A tyrosine in a loop is the landmark of this site on a YdhG-like domain-containing protein from the Terrabacteria group. The second and third helices of a 67-residue minibinder gather around it, while the fourth lies across neighbouring strands and loops. All structures and outcomes here are model predictions, untested by experiment.

Target: MMAAPASVEEYLVALPERQRVALGMLRKTIKAAAPGVTEAISYGMPAFKLNGRFLVSYAAFRNHCSLFPASEAVREALGEELKPYFTGKGTIRFSADEPLPGALVKRIVQVRIEEIAARSRR

Starting binder: EEEEEELLEALEEMEDEAALNAVVAKYFPLYRAGEFSKSDYRILRRLFVREYGDDGEDMLKDVLEHQ

This is the structural model for those sequences.
Amino acid sequence: MMAAPASVEEYLVALPERQRVALGMLRKTIKAAAPGVTEAISYGMPAFKLNGRFLVSYAAFRNHCSLFPASEAVREALGEELKPYFTGKGTIRFSADEPLPGALVKRIVQVRIEEIAARSRR
Amino acid sequence: EEEEEELLEALEEMEDEAALNAVVAKYFPLYRAGEFSKSDYRILRRLFVREYGDDGEDMLKDVLEHQ
């Protein structure tokens, strides 16, 4: 339907205001939690990579926003704290009106960084 | 199955991110039009798993469900 955005900024500008604000906050939180990440559009969605490896991705949809991934490591590390947002499909969902708490996002990113580091040493 | 595997092998050798993103993007209109085959799903699933790892299929399902 829409042409794929060329940049994360282009993606965000095209969103309805509530989603743009919510994902803009999410973006800032992730960048602060993972210095040195790069960002690009991957398969139509904003994605962060660390050392060339997928870190996290996020998107706005008609009726919700998502943060990816709810990997096994993320689910095990966060446990009960993640359950309100976990849909059972390996994704973390939230509404633009109830954004993910910044502390939770920071913990998700930290777990993902450790997960990537462990895979790189194999 | 042989054609699908040959296509996936060619796509795996594709290093141009912009070209690969364009290929993936062609599948979303097929899904919205109701013309999305089981083979299309398997191809897209493998691309998502390649790009995003073990969680790639769950990401794909979320994206498709809300197209």

Each mutant carries edits to the template, the best binder so far, and is compared with it.

What does D54N+E65I do to the starting binder?

Result: It scores below the template. Binder Asp54 and Glu65 form salt bridges with target Arg119 and Lys89, which neutral replacements cannot keep. The mutant has no reliable pose, so that explanation is tentative.

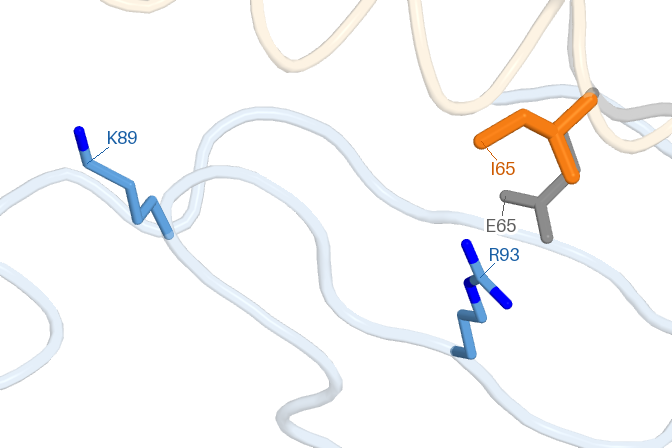
E65I near target Lys89 and Arg93, with the old side chain gray, the new one orange and target residues blue. Here and below, any dashes link polar atoms that lie close in one sampled model; the text counts only contacts that most of the models share.

How does R32L+D62S fare?

Result: The mutant scores far below, again without a dependable pose. Binder Arg32 has no steady contact, but Asp62 hydrogen-bonds to target Ser66, rests against Phe68 and Thr91, and pairs with Arg93. Serine may be too small to replace it.

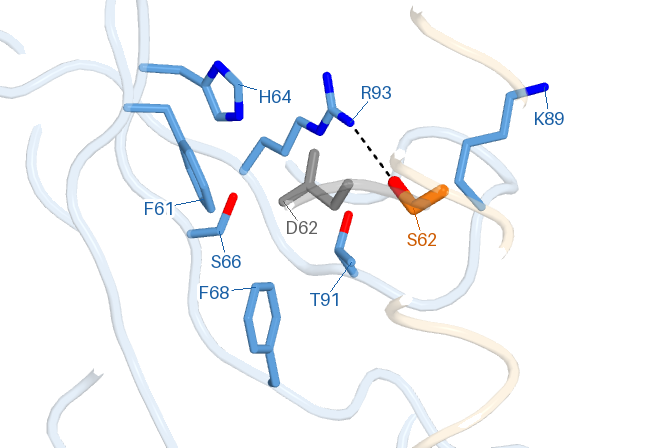
D62S among target Ser66, Phe68, Thr91 and Arg93.

What about F28Y+Y52F+H66N?

Result: This mutant is predicted to bind more tightly and becomes the template. The hydroxyl added at binder position 28 allows a hydrogen bond to the backbone of target Tyr43. Binder Phe52 gives up a hydrogen bond but keeps the packing against target Ser42, Tyr43 and Phe54, while Asn66, like the histidine, touches target Phe61 and His64. The credit cannot be divided.

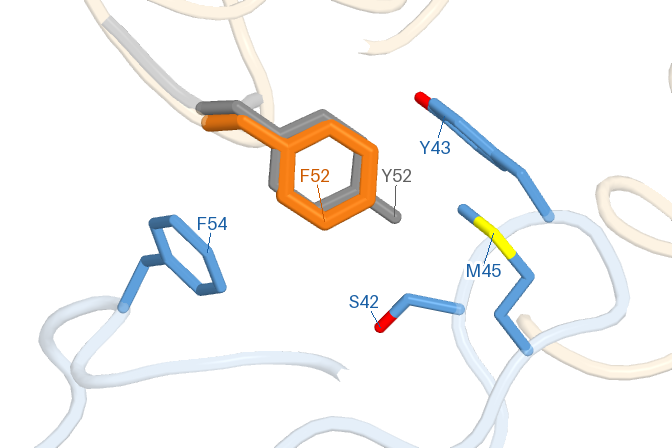
Y52F beside target Ser42, Tyr43, Met45 and Phe54.

Where does L47F+R50A+D62N land?

Result: Far below the template. Binder Leu47 and Arg50 both hydrogen-bond to target Tyr43 in the template, and Asp62 to target Ser66. Both ends of the interface are altered, and the mutant's pose is too uncertain to show which matters.

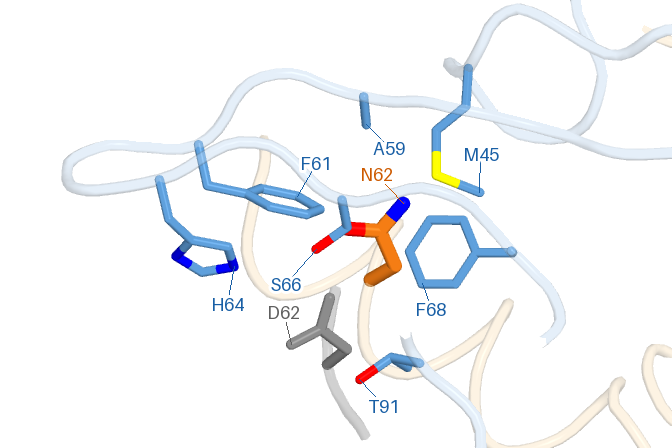
D62N, laid onto the earlier design's pose, near target Phe61, Ser66, Phe68 and Thr91.

What follows from F52L+D55N?

Result: Weaker binding is predicted. Binder Leu52 still reaches target Phe54 but loses Ser42 and Tyr43, suggesting that a ring spans this space better. Binder Asn55 keeps target Pro69 but loses Ser71, and nearby hydrogen bonds rearrange.

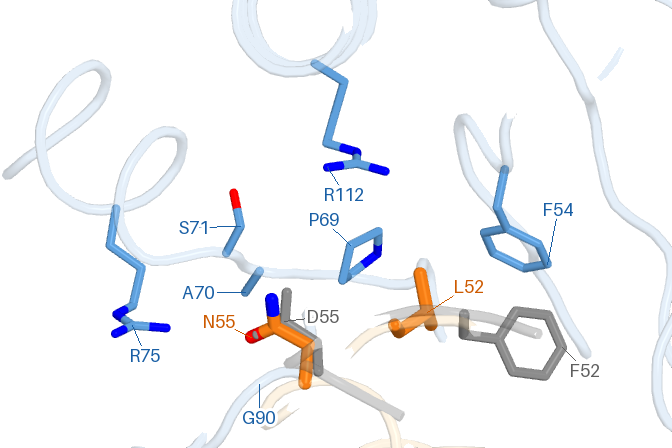
F52L+D55N with target Phe54, Pro69 and Ser71.

How does D55L+N66Y compare?

Result: It scores far below. Binder Asp55 lies against target Pro69 and Ser71, and Asn66 against target Phe61 and His64. A bulky tyrosine might crowd the latter pair, but no trustworthy pose emerges to check this.

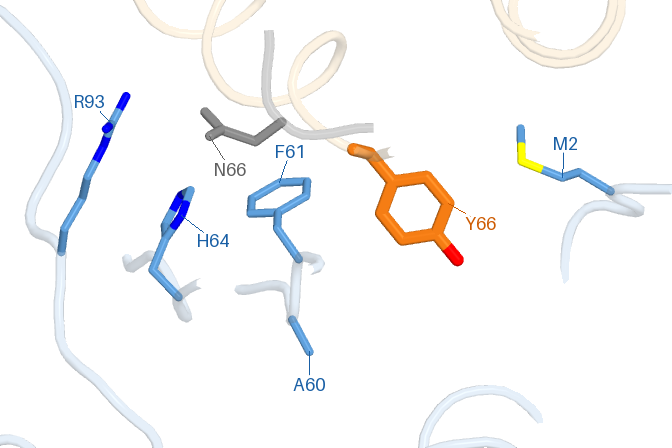
N66Y near target Phe61 and His64.

What happens with P29A+D62T?

Result: Predicted binding is far tighter, and this is the new template. Binder Thr62 trades the hydrogen bond to target Ser66 for packing against Phe61, keeping Phe68 and Thr91. Its methyl group plausibly suits these aromatic neighbours. Position 29 has no steady contact either way, but removing proline may steady the second helix, so both edits could contribute.

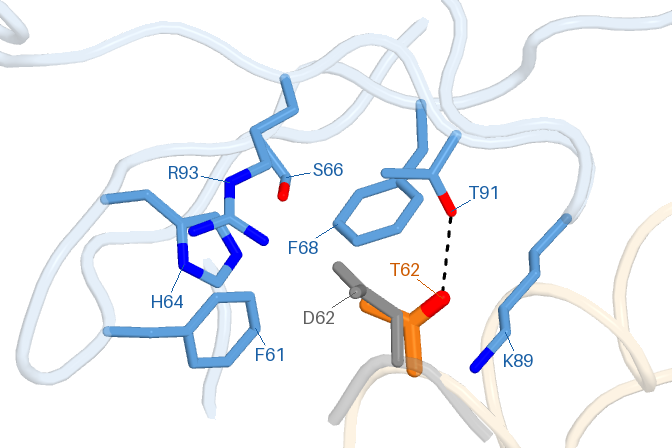
D62T among target Phe61, Ser66, Phe68 and Thr91.

What is the effect of D58G+T62V?

Result: It scores about level. Binder Val62, shaped like threonine, keeps target Phe61, Phe68 and Thr91 and adds Lys89, so the hydroxyl seems dispensable. Binder position 58 only grazes the target as either residue.

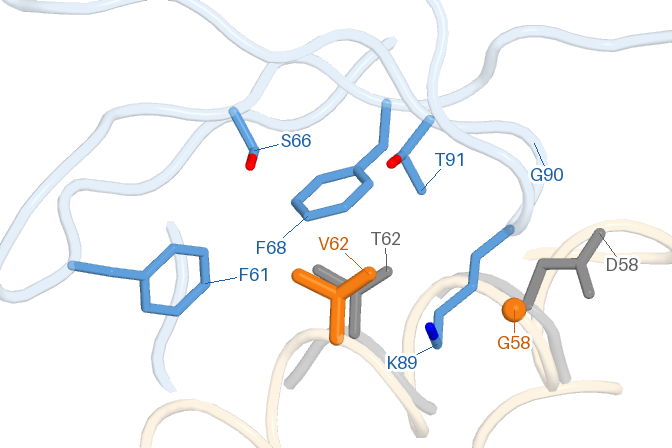
D58G+T62V with target Phe61, Phe68, Lys89 and Thr91.

And A18P+D55F+D58G?

Result: Predicted binding is essentially unchanged. Binder Phe55 retains target Pro69 and Ser71 and also reaches Phe54 and Arg112, yet the broader contact brings no net gain. Binder position 18 stays clear of the target.

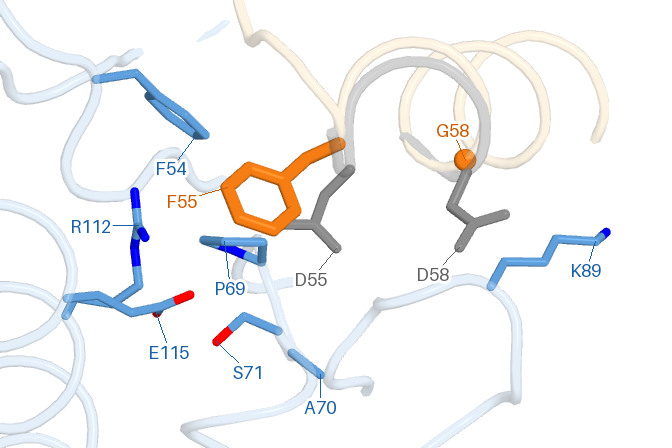
D55F+D58G with target Phe54, Pro69, Ser71, Lys89 and Arg112.

How does R32Y+L47F perform?

Result: The mutant is expected to bind more weakly. Binder Phe47 preserves leucine's backbone hydrogen bond and packing with target Tyr43, though binder Leu20 loses that ring. Position 32 gives up only a faint touch on target Met1. These contacts do not clearly explain the decline.

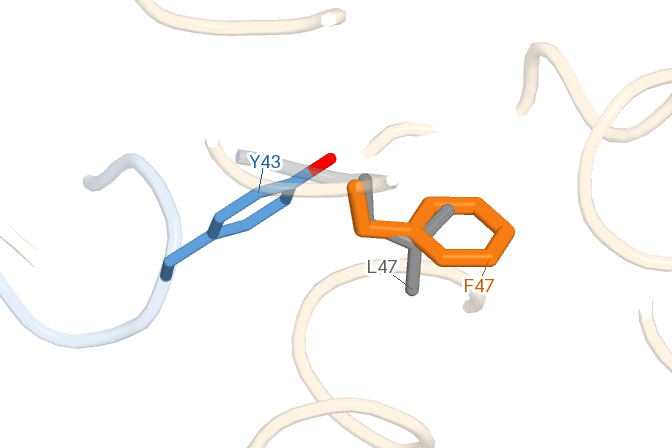
L47F beside target Tyr43.

What comes of F52W+V63F?

Result: The score falls far below the template's. Binder Trp52 loses target Tyr43 and reaches Ala47 and Ser57, while binder Phe63 adds target Phe61 to valine's contact with Met45. The larger rings find new partners but may prevent a snug fit.

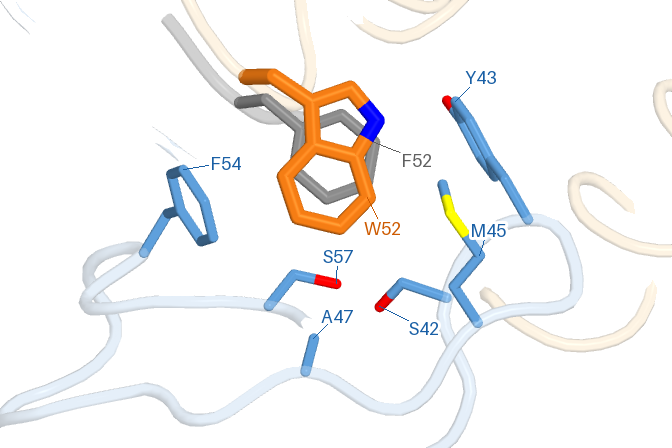
F52W among target Ser42, Tyr43, Ala47, Phe54 and Ser57.

Where does D55F+D58G stand?

Result: Roughly even with the template. Binder Phe55 again adds target Phe54 and Arg112, and Gly58 merely brushes target Lys89. Since the outcome matches that of A18P+D55F+D58G, the proline there appears to matter little.

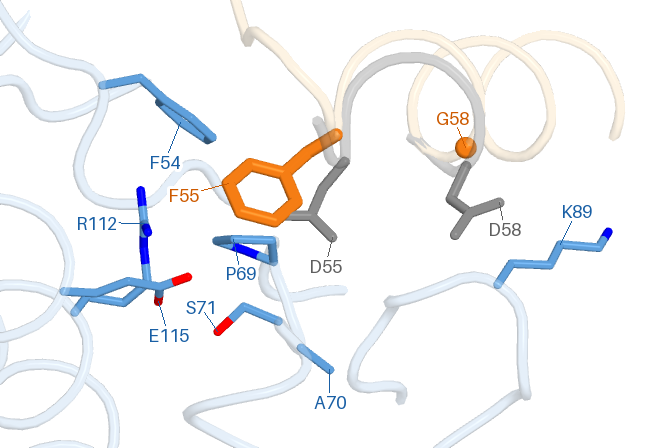
D55F+D58G near target Phe54, Pro69, Lys89 and Arg112.

What does D55F+T62V+E65A yield?

Result: No appreciable change in score. Binder Phe55 makes its wider contacts, and Val62 keeps threonine's partners. Binder Ala65 forfeits the salt bridge to target Lys89, which is either minor or offset by the other edits.

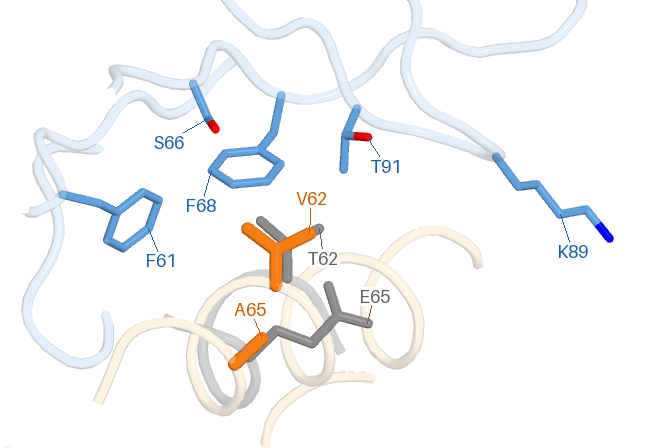
T62V+E65A with target Phe61, Phe68, Lys89 and Thr91.

How about N21D+Y28I+T62A?

Result: It is predicted to bind more weakly. Binder Asp21 keeps a hydrogen bond to the backbone of target Tyr43 but loses the one to Ile41, perhaps because aspartate lacks asparagine's donor group. Binder Ile28 loses Tyr43 entirely, and Ala62 retains only target Phe68. Any of these losses could be responsible.

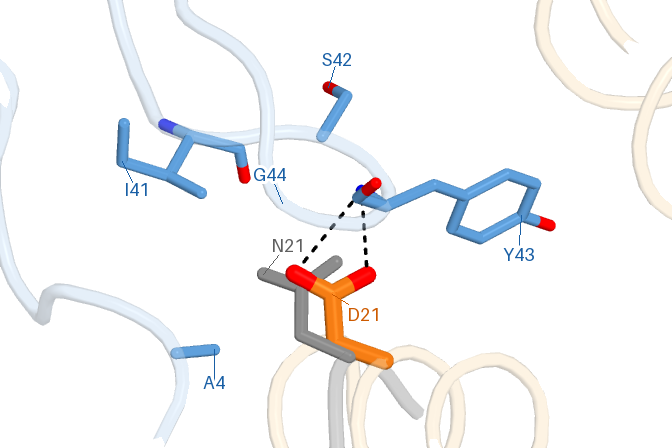
N21D beside target Ile41, Ser42 and Tyr43.

What does E17Q+D55F do?

Result: It scores above the template and replaces it. Binder Phe55 again extends aspartate's contacts to target Phe54 and Arg112. Binder Gln17 skims target Ile41, Ser42 and Tyr43, where glutamate grazed Ala40, and binder Asn21 now leans on Ile41. D55F came out level in other combinations, so the gain may depend on E17Q or on keeping Asp58 and Glu65 together.

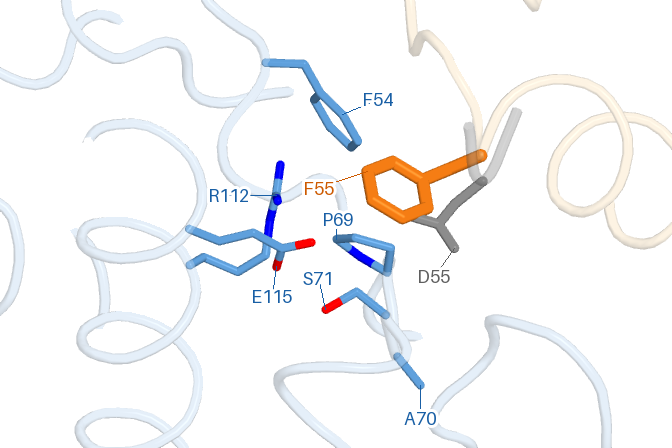
D55F with target Phe54, Pro69, Ser71 and Arg112.

How does E13A+S37T+D58G turn out?

Result: The two score about alike. Binder positions 13 and 37 have no lasting target contact before or after. Binder Gly58 drops aspartate's packing against target Lys89, apparently at little cost.

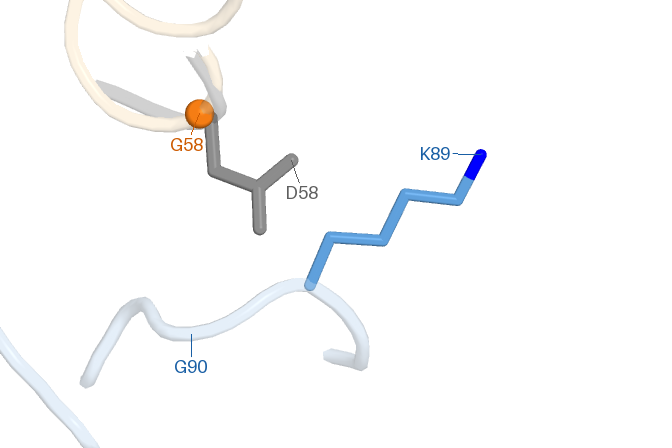
D58G near target Lys89 and Gly90.

What is the outcome of L47V+D54Q+N66S?

Result: This mutant scores below the template. Binder Val47 keeps its contacts with target Tyr43, and Ser66 still touches target Phe61. Binder Gln54 loses the salt bridge to target Arg119, the likeliest cause, since the D54N mutant also declined, though neither edit was tried alone.

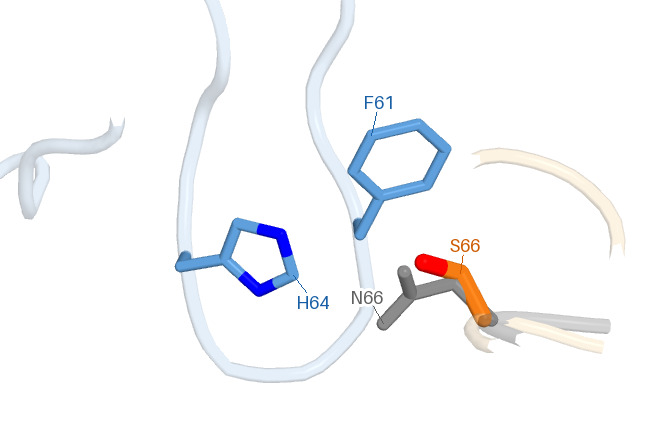
N66S beside target Phe61 and His64.

The best design carries E17Q+F28Y+P29A+Y52F+D55F+D62T+H66N. It scores far above the starting binder, with a confidently modelled interface.

Final binder: EEEEEELLEALEEMEDQAALNAVVAKYYALYRAGEFSKSDYRILRRLFVREFGDFGEDMLKTVLENQ

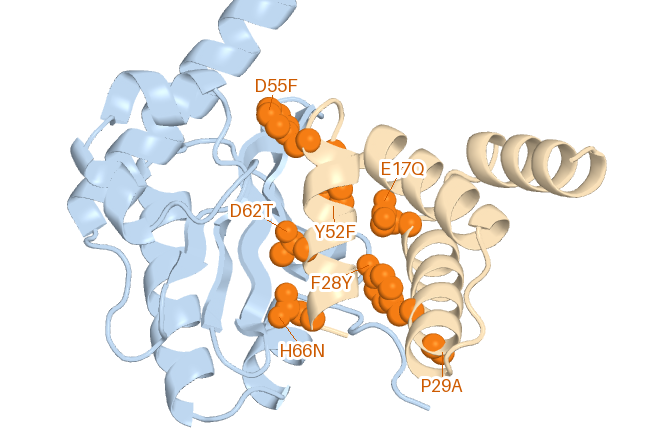
The final complex, with the target pale blue, the binder pale orange and side chains that differ from the start as orange spheres.

The predictions favor a binder that encloses target Tyr43, with Val24, Leu47 and Phe48 against it and Asn21 and Tyr28 hydrogen-bonded to its backbone. Phenylalanine at binder position 52 links that loop to target Met45 and Phe54. Along the fourth helix, they favor Phe55 by target Pro69 and Arg112, Met59 over target Phe54 and Phe68, and a compact branched residue, threonine or valine, at 62 against target Phe61 and Phe68. Acidic side chains at binder positions 51 and 54 complement target Lys49 and Arg119, whereas position 58 tolerates glycine.

As every mutant combines edits, the warnings are provisional. The predictions disfavor leucine or tryptophan at binder position 52, phenylalanine at 47 or 63, tyrosine at 66, serine, asparagine or alanine at 62, and removing the charge at 54.